A nanobody against a bacterial DUF4286 family protein

A leucine near the end of a helix lies at the heart of this site on the target, a bacterial DUF4286 family protein. Arginines sit a turn before it, and a short loop leads from the helix into a strand with exposed backbone. The nanobody was altered here one swap at a time. All structures and outcomes were computed from models of the interface, not measured by experiment.

Target sequence: MSLYYIISCDAVPGEEENLDEFLSQRAVPFWVSQPGVRAVQVLGTILSDDSKRLIIIEVADLEDLERIQAQREHRHLRRQLLAYAGHATSQIYYTVAFVSAP

Starting nanobody: EVQLVESGGGLVQPGGSLRLSCTASGMISDLNDMGWYRQAPGNQRELAATITSDGSTEYADSVKGRFTISRDKNTVYLQMNSLKPEDTAVYYCHLIEYDENGDGRSYWGQGTQVTVSS

Numbering runs sequentially along each chain, without an antibody scheme. At the start, the binder's CDR3 lay against the target's Arg78, Arg79 and Leu82 and ran beside the strand from Gly86 to Ser90. CDR2 met the target's His76 and Arg79, while the binder's framework residues Tyr37 and Trp108 covered the target's Ala83.

The first step swapped the binder's Ser106 to Ile, in CDR3, and versus the starting design the variant was predicted to be an equally good binder. Serine had touched the target's Leu82 and hydrogen-bonded to its backbone. Isoleucine, lacking a hydroxyl, lost that bond but rested against Leu82 and Gly86 and kept the main-chain pairing with Gly86. The binder's His94 also lost its bond to Leu82. Added packing may have offset these losses, and the swap was not kept.

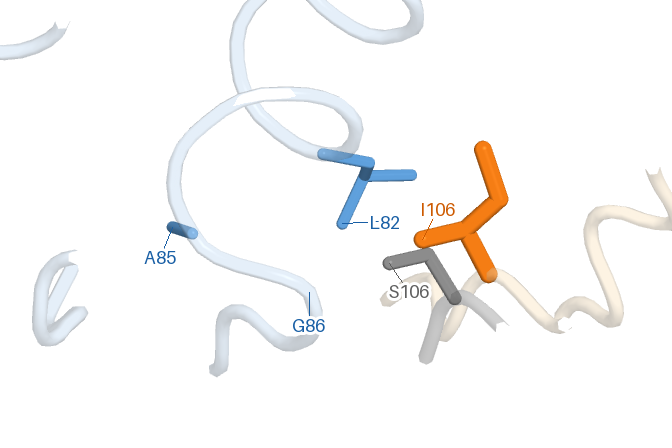
The binder's Ser106 to Ile beside target Leu82, Ala85 and Gly86, with the old side chain gray, the new one orange and the target's residues blue. Dashes in these pictures mark polar contacts in a single prediction; only those that persist from model to model count as bonds in the text.

Once the binder's Ile96, also in CDR3, was changed to Val, the nanobody was expected to grip about as tightly as before. Isoleucine had reached the target's Arg79 and Leu82, whereas the shorter valine reached only Leu82. The binder's His94 lost its bond to Leu82, but its Asp33 gained a salt bridge to the target's Arg75 and its Tyr37 a hydrogen bond to Arg79, perhaps in compensation. Ile96 stayed.

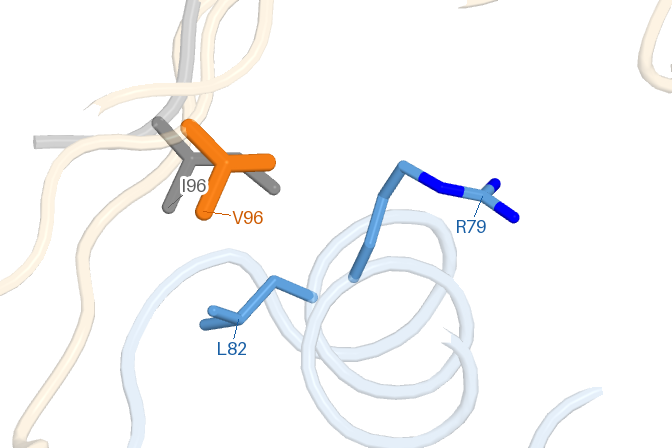
The binder's Ile96 to Val, with target Arg79 and Leu82.

Swapping the binder's Ser106 to Val made predicted binding far weaker. The complex could not be modelled with confidence, so no new contacts could be read. Valine cannot make serine's side-chain bond to the target's Leu82, but neither can isoleucine, so that alone did not explain the drop. The starting design remained the best so far.

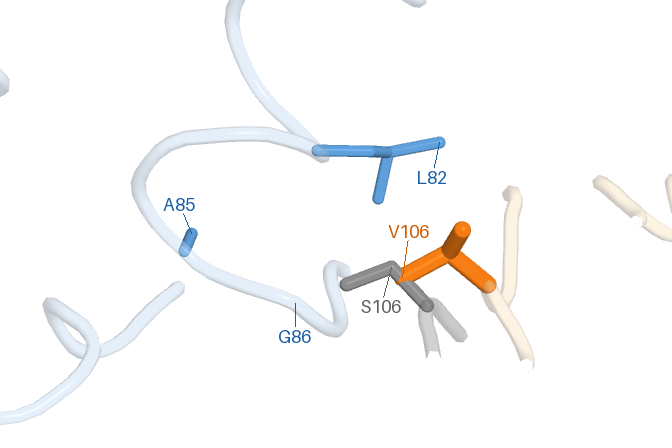
The binder's Ser106 to Val, with target Leu82, Ala85 and Gly86.

Next door in CDR3, the binder's Arg105 to Thr left the computed stability of the complex essentially unchanged. Arginine had both lain against the target's His87 and hydrogen-bonded to it. Threonine kept only a hydrogen bond, while the binder's Gly104 added a backbone bond to His87. A small polar residue seemed adequate in this setting, but it was not adopted.

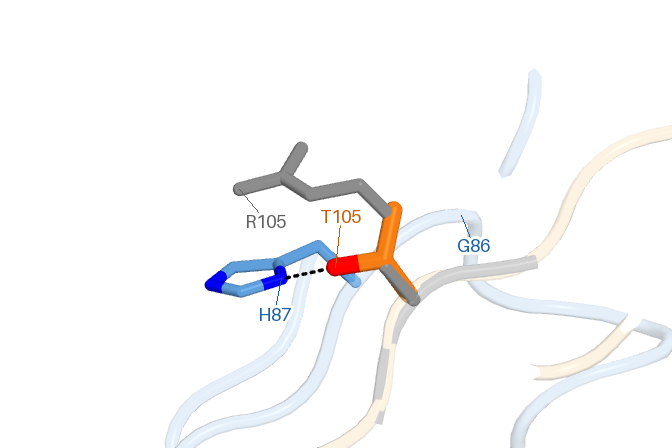
The binder's Arg105 to Thr, with target Gly86 and His87.

In a word, the prediction for the binder's Gly104 to Ala was better. This CDR3 glycine had paired backbone to backbone with the target's Ala88. Alanine preserved the pairing and set its methyl group against the target's Leu82. It probably filled a small hydrophobic gap and may also have stiffened the loop. Although the binder's Asp103 lost a hydrogen bond to Ser90 and its Arg105 lost one to His87, this became the best design so far.

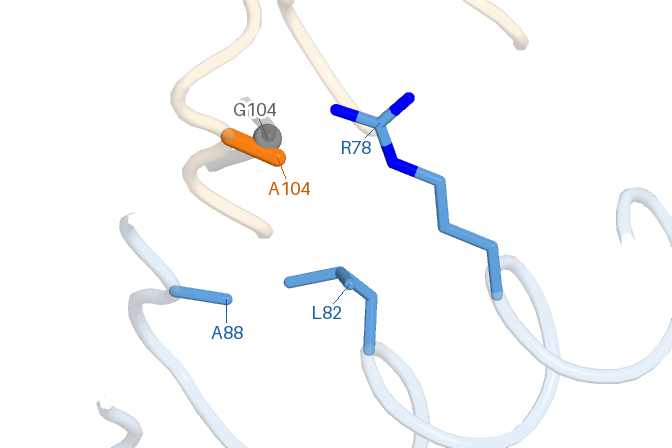
The binder's Gly104 to Ala, with target Arg78, Leu82 and Ala88.

The next step changed the binder's Thr57 to Asn, in CDR2, and the variant was predicted to bind about as well as the best design so far. Neither residue made lasting contact with the target, so exchanging one small polar side chain for another plausibly mattered little. The neighboring Glu58 lost a salt bridge to the target's Arg75 at no evident cost. Thr57 was retained.

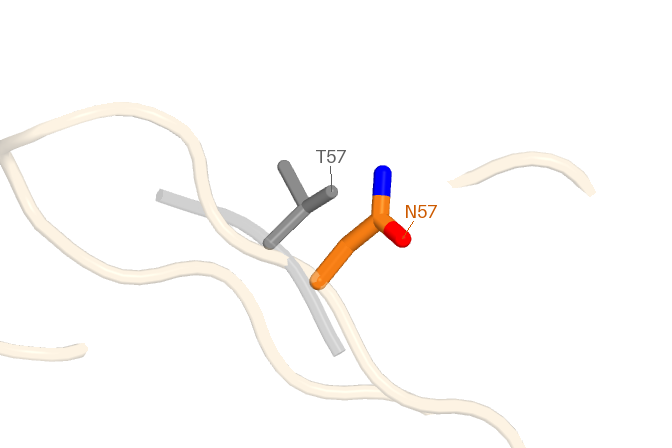
The binder's Thr57 to Asn, with no target residue near enough to be drawn.

With the binder's Asp33 swapped to Glu, in CDR1, the nanobody was expected to hold the target more tightly. Aspartate had made no consistent contact. Glutamate, one carbon longer, lay along the target's Arg79 and formed a salt bridge with it. The charge was the same, so the gain probably came from reach. Glu33 was carried forward with Ala104.

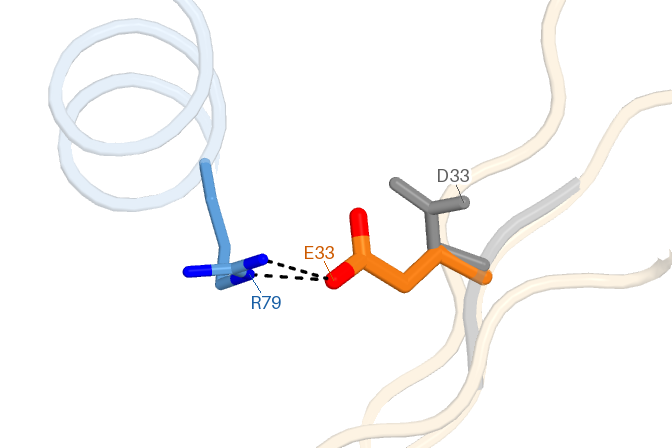
The binder's Asp33 to Glu, with target Arg79.

Back in CDR3, the binder's Asp103 to Tyr weakened predicted binding. Both side chains rested on the target's Thr89, and the variant even gained a backbone bond between the binder's Gly102 and the target's Ser90, plus a salt bridge from the binder's Glu58 to Arg72. The contacts therefore did not account for the result, though the negative charge was gone. The swap was dropped.

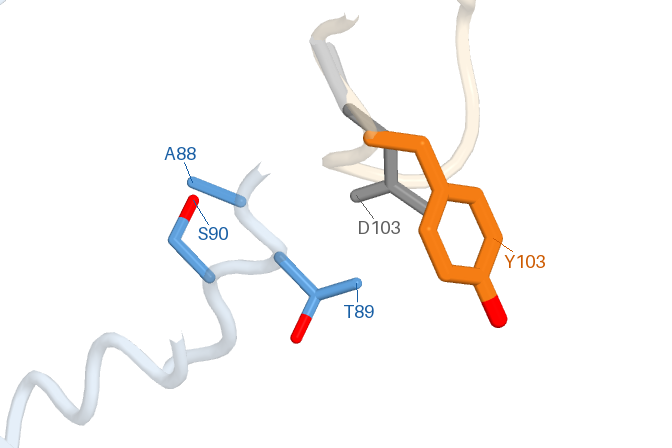
The binder's Asp103 to Tyr, with target Ala88, Thr89 and Ser90.

At the base of CDR3, the binder's His94 to Tyr destabilized the modelled complex. Histidine had hydrogen-bonded to the backbone of the target's Leu82. Tyrosine gave that up and leaned on Arg79 instead. The longer ring was probably unable to place its polar group where histidine had, and His94 stayed.

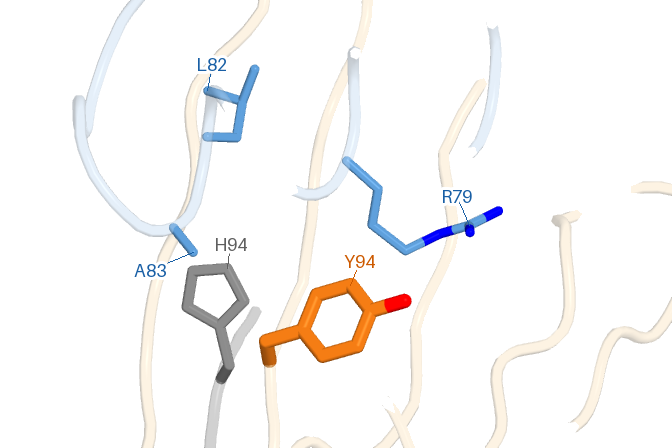
The binder's His94 to Tyr, with target Arg79, Leu82 and Ala83.

The computed verdict on the binder's Asp103 to Ala was, in a word, worse. Alanine still touched the target's Thr89, as aspartate had, so again the contacts offered no explanation. Since a large and a small neutral residue had both fallen short, the carboxylate itself may have mattered, perhaps for its polarity or for shaping the loop. Asp103 was kept.

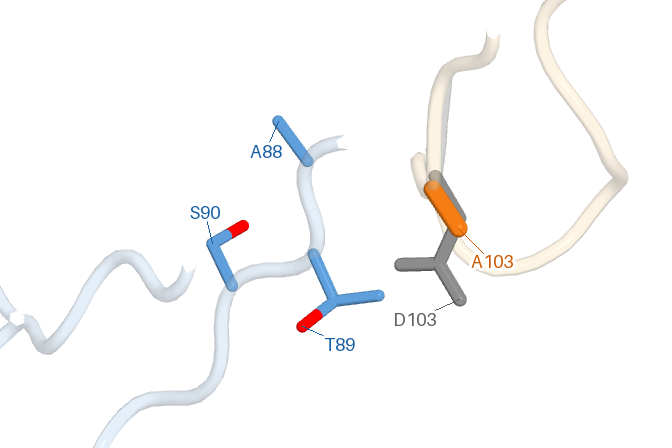
The binder's Asp103 to Ala, with target Ala88, Thr89 and Ser90.

The binder's Ala104 to Ile gave what was predicted to be a far weaker binder than the best design so far. Isoleucine kept alanine's contact with the target's Leu82 and its backbone pairing with Ala88, and added packing against Ala88. The binder's residues 101 to 103 formed new hydrogen bonds along the strand, while its Ser106 lost one to the backbone of the target's Ala85. This rearrangement suggested that a space suited to a methyl group could not take a branched side chain without displacing the loop. Ala104 remained.

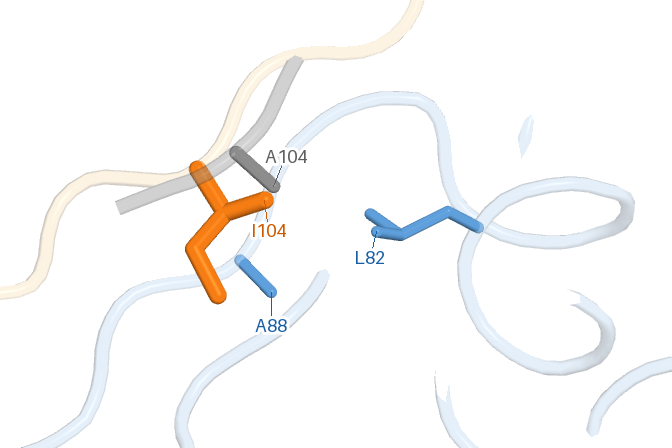
The binder's Ala104 to Ile, with target Leu82 and Ala88.

Once the binder's Thr50 became Trp, in CDR2, the grip on the target was expected to tighten. Both residues lay against the target's Arg79, but an indole ring offers an arginine a broad face for stacking and cation-pi attraction. That probably outweighed the accompanying loss, as the binder's Glu33 no longer touched Arg79 or formed its salt bridge. Trp50 joined Glu33 and Ala104 in the best design so far.

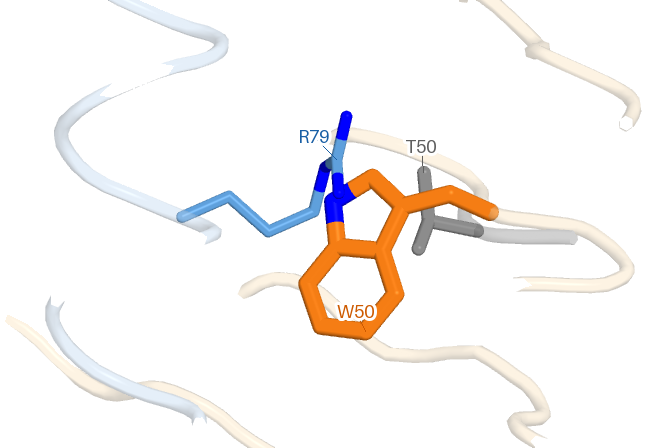
The binder's Thr50 to Trp, with target Arg79.

Changing the binder's Arg105 to Tyr made modelled binding weaker. Tyrosine lay against the target's His87, as arginine had, and added a hydrogen bond to it. Elsewhere, the binder's Trp108 lost its bond to the backbone of the target's Ala83. Threonine had been tolerated in the starting design, so a bulky ring nudging the loop seemed a likelier cause than the missing charge. The swap was set aside.

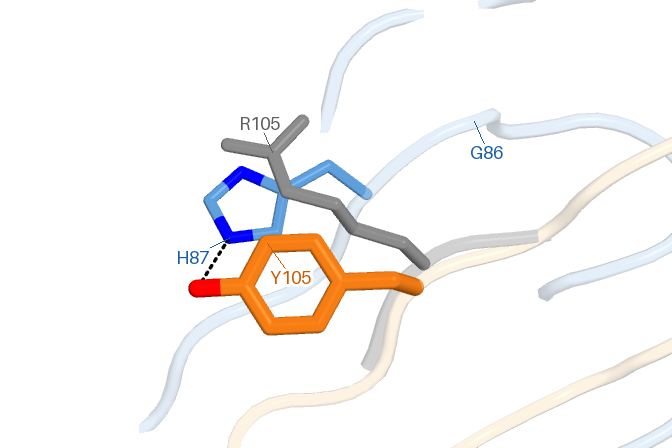
The binder's Arg105 to Tyr, with target Gly86 and His87.

The binder's Ser106 to Ile, now made alongside Glu33, Trp50 and Ala104, was predicted to destabilize the complex severely. Serine by this point bonded to the backbones of the target's Leu82 and Ala85, besides pairing with Gly86. With isoleucine, no reliable arrangement of the complex emerged. The same swap had been neutral at the start, so the altered interface may have left less room for it or depended more on the hydroxyl. Ser106 stayed.

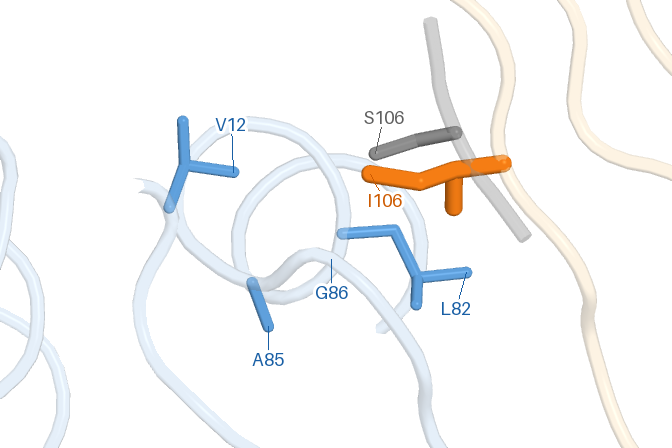
The binder's Ser106 to Ile, with target Val12, Leu82, Ala85 and Gly86.

Returning the binder's Ala104 to Gly came out, in the prediction, as worse. The backbone pairing with the target's Ala88 survived, but this position no longer touched Leu82, and the binder's Trp108 lost its bond to Ala83. Gains elsewhere, including contact between the binder's Tyr98 and Leu82, did not make up the difference. This supported a role for the methyl group itself, and alanine was retained.

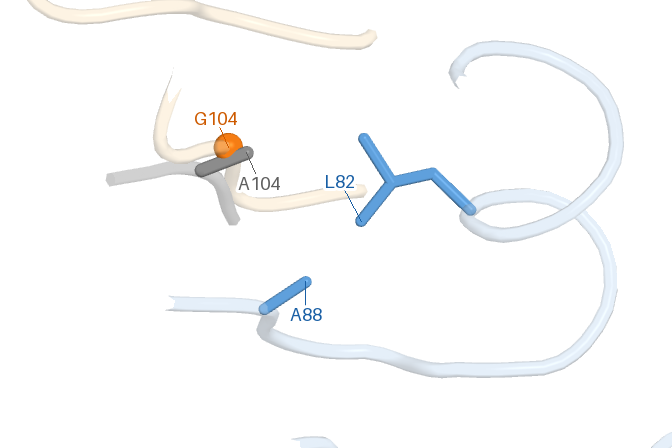
The binder's Ala104 to Gly, with target Leu82 and Ala88.

Versus the best design so far, the variant with the binder's Trp50 swapped to Gly was predicted to be the weaker binder. Glycine hardly reached the target's Arg79, which tryptophan had covered. The binder's Glu33 regained its salt bridge to Arg79 and its Leu47 came into contact with that arginine, but together they apparently could not replace the ring. Trp50 was kept.

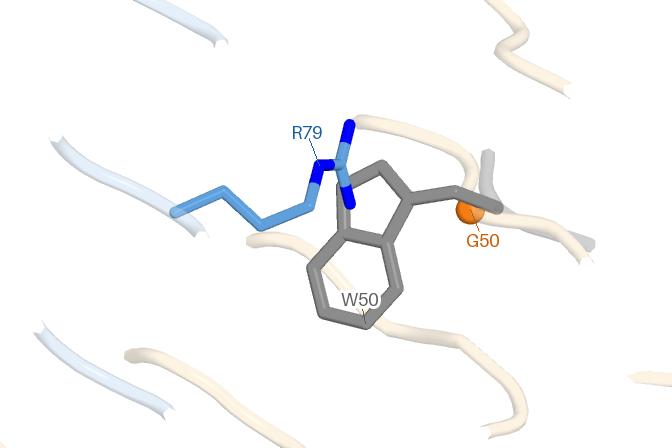
The binder's Trp50 to Gly, with target Arg79.

After the binder's Tyr98 was swapped to Ile, in CDR3, the nanobody was expected to grip more loosely. Tyrosine had both rested against the target's Arg78 and hydrogen-bonded to it. Isoleucine managed only the nonpolar contact, and the binder's Trp108 again lost its bond to Ala83. An aromatic ring with a hydroxyl probably suited the arginine better than a plain hydrocarbon, and Tyr98 stayed.

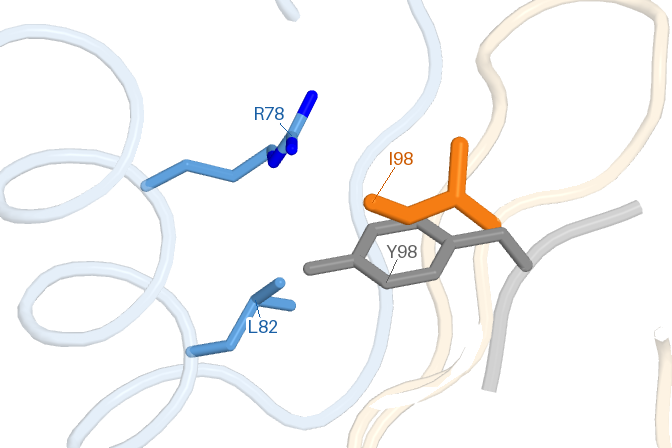
The binder's Tyr98 to Ile, with target Arg78 and Leu82.

The binder's Ser106 to Val, made in the best design so far, left predicted binding far weaker. Valine sat against the target's Leu82 and Gly86 and kept the main-chain pairing, but serine's bonds to the Leu82 and Ala85 backbones vanished, as did the bond from the binder's Trp108 to Ala83. A branched nonpolar group probably fitted poorly among these polar backbone atoms, although isoleucine had once been accommodated. The swap was discarded.

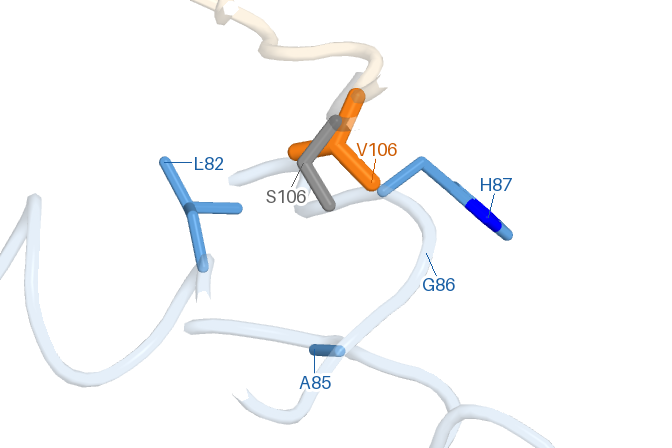
The binder's Ser106 to Val, with target Leu82, Ala85, Gly86 and His87.

The overall best design carried Asp33 to Glu, Thr50 to Trp and Gly104 to Ala. It was predicted to bind far better than the start, and its interface was modelled with confidence.

Final nanobody: EVQLVESGGGLVQPGGSLRLSCTASGMISDLNEMGWYRQAPGNQRELAAWITSDGSTEYADSVKGRFTISRDKNTVYLQMNSLKPEDTAVYYCHLIEYDENGDARSYWGQGTQVTVSS

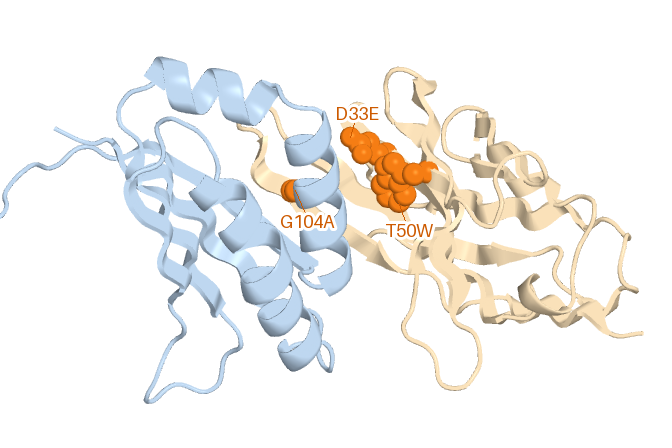
The whole final complex, with the target pale blue, the binder pale orange and the side chains that differ from the start shown as orange spheres.

Against the target's helix, the predictions favored aromatic partners for the arginines, with the binder's Trp50 on Arg79 and Tyr98 on Arg78. The binder's Glu58 supplied a salt bridge to Arg79 and a hydrogen bond to His76. Glu33 helped when introduced, but made no steady contact once Trp50 was present, so its remaining value was uncertain. Around the target's Leu82, the predictions favored a methyl group at binder position 104, an aliphatic residue at 96, and His94 and Ser106 as partners for the backbone. The binder's Tyr37 and Trp108 covered the target's Ala83.

Along the target's strand, the favored binder kept its main chain paired with Gly86 and Ala88, with Asp at 103 and Arg at 105, where Thr was tolerated early on. The predictions argued against Val or Ile at 106, Gly or Ile at 104, Tyr at 94 or 105, and giving up the carboxylate at 103 or the rings at 50 and 98. Overall, they favored broad rings on the target's arginines and small, closely fitting side chains beside Leu82.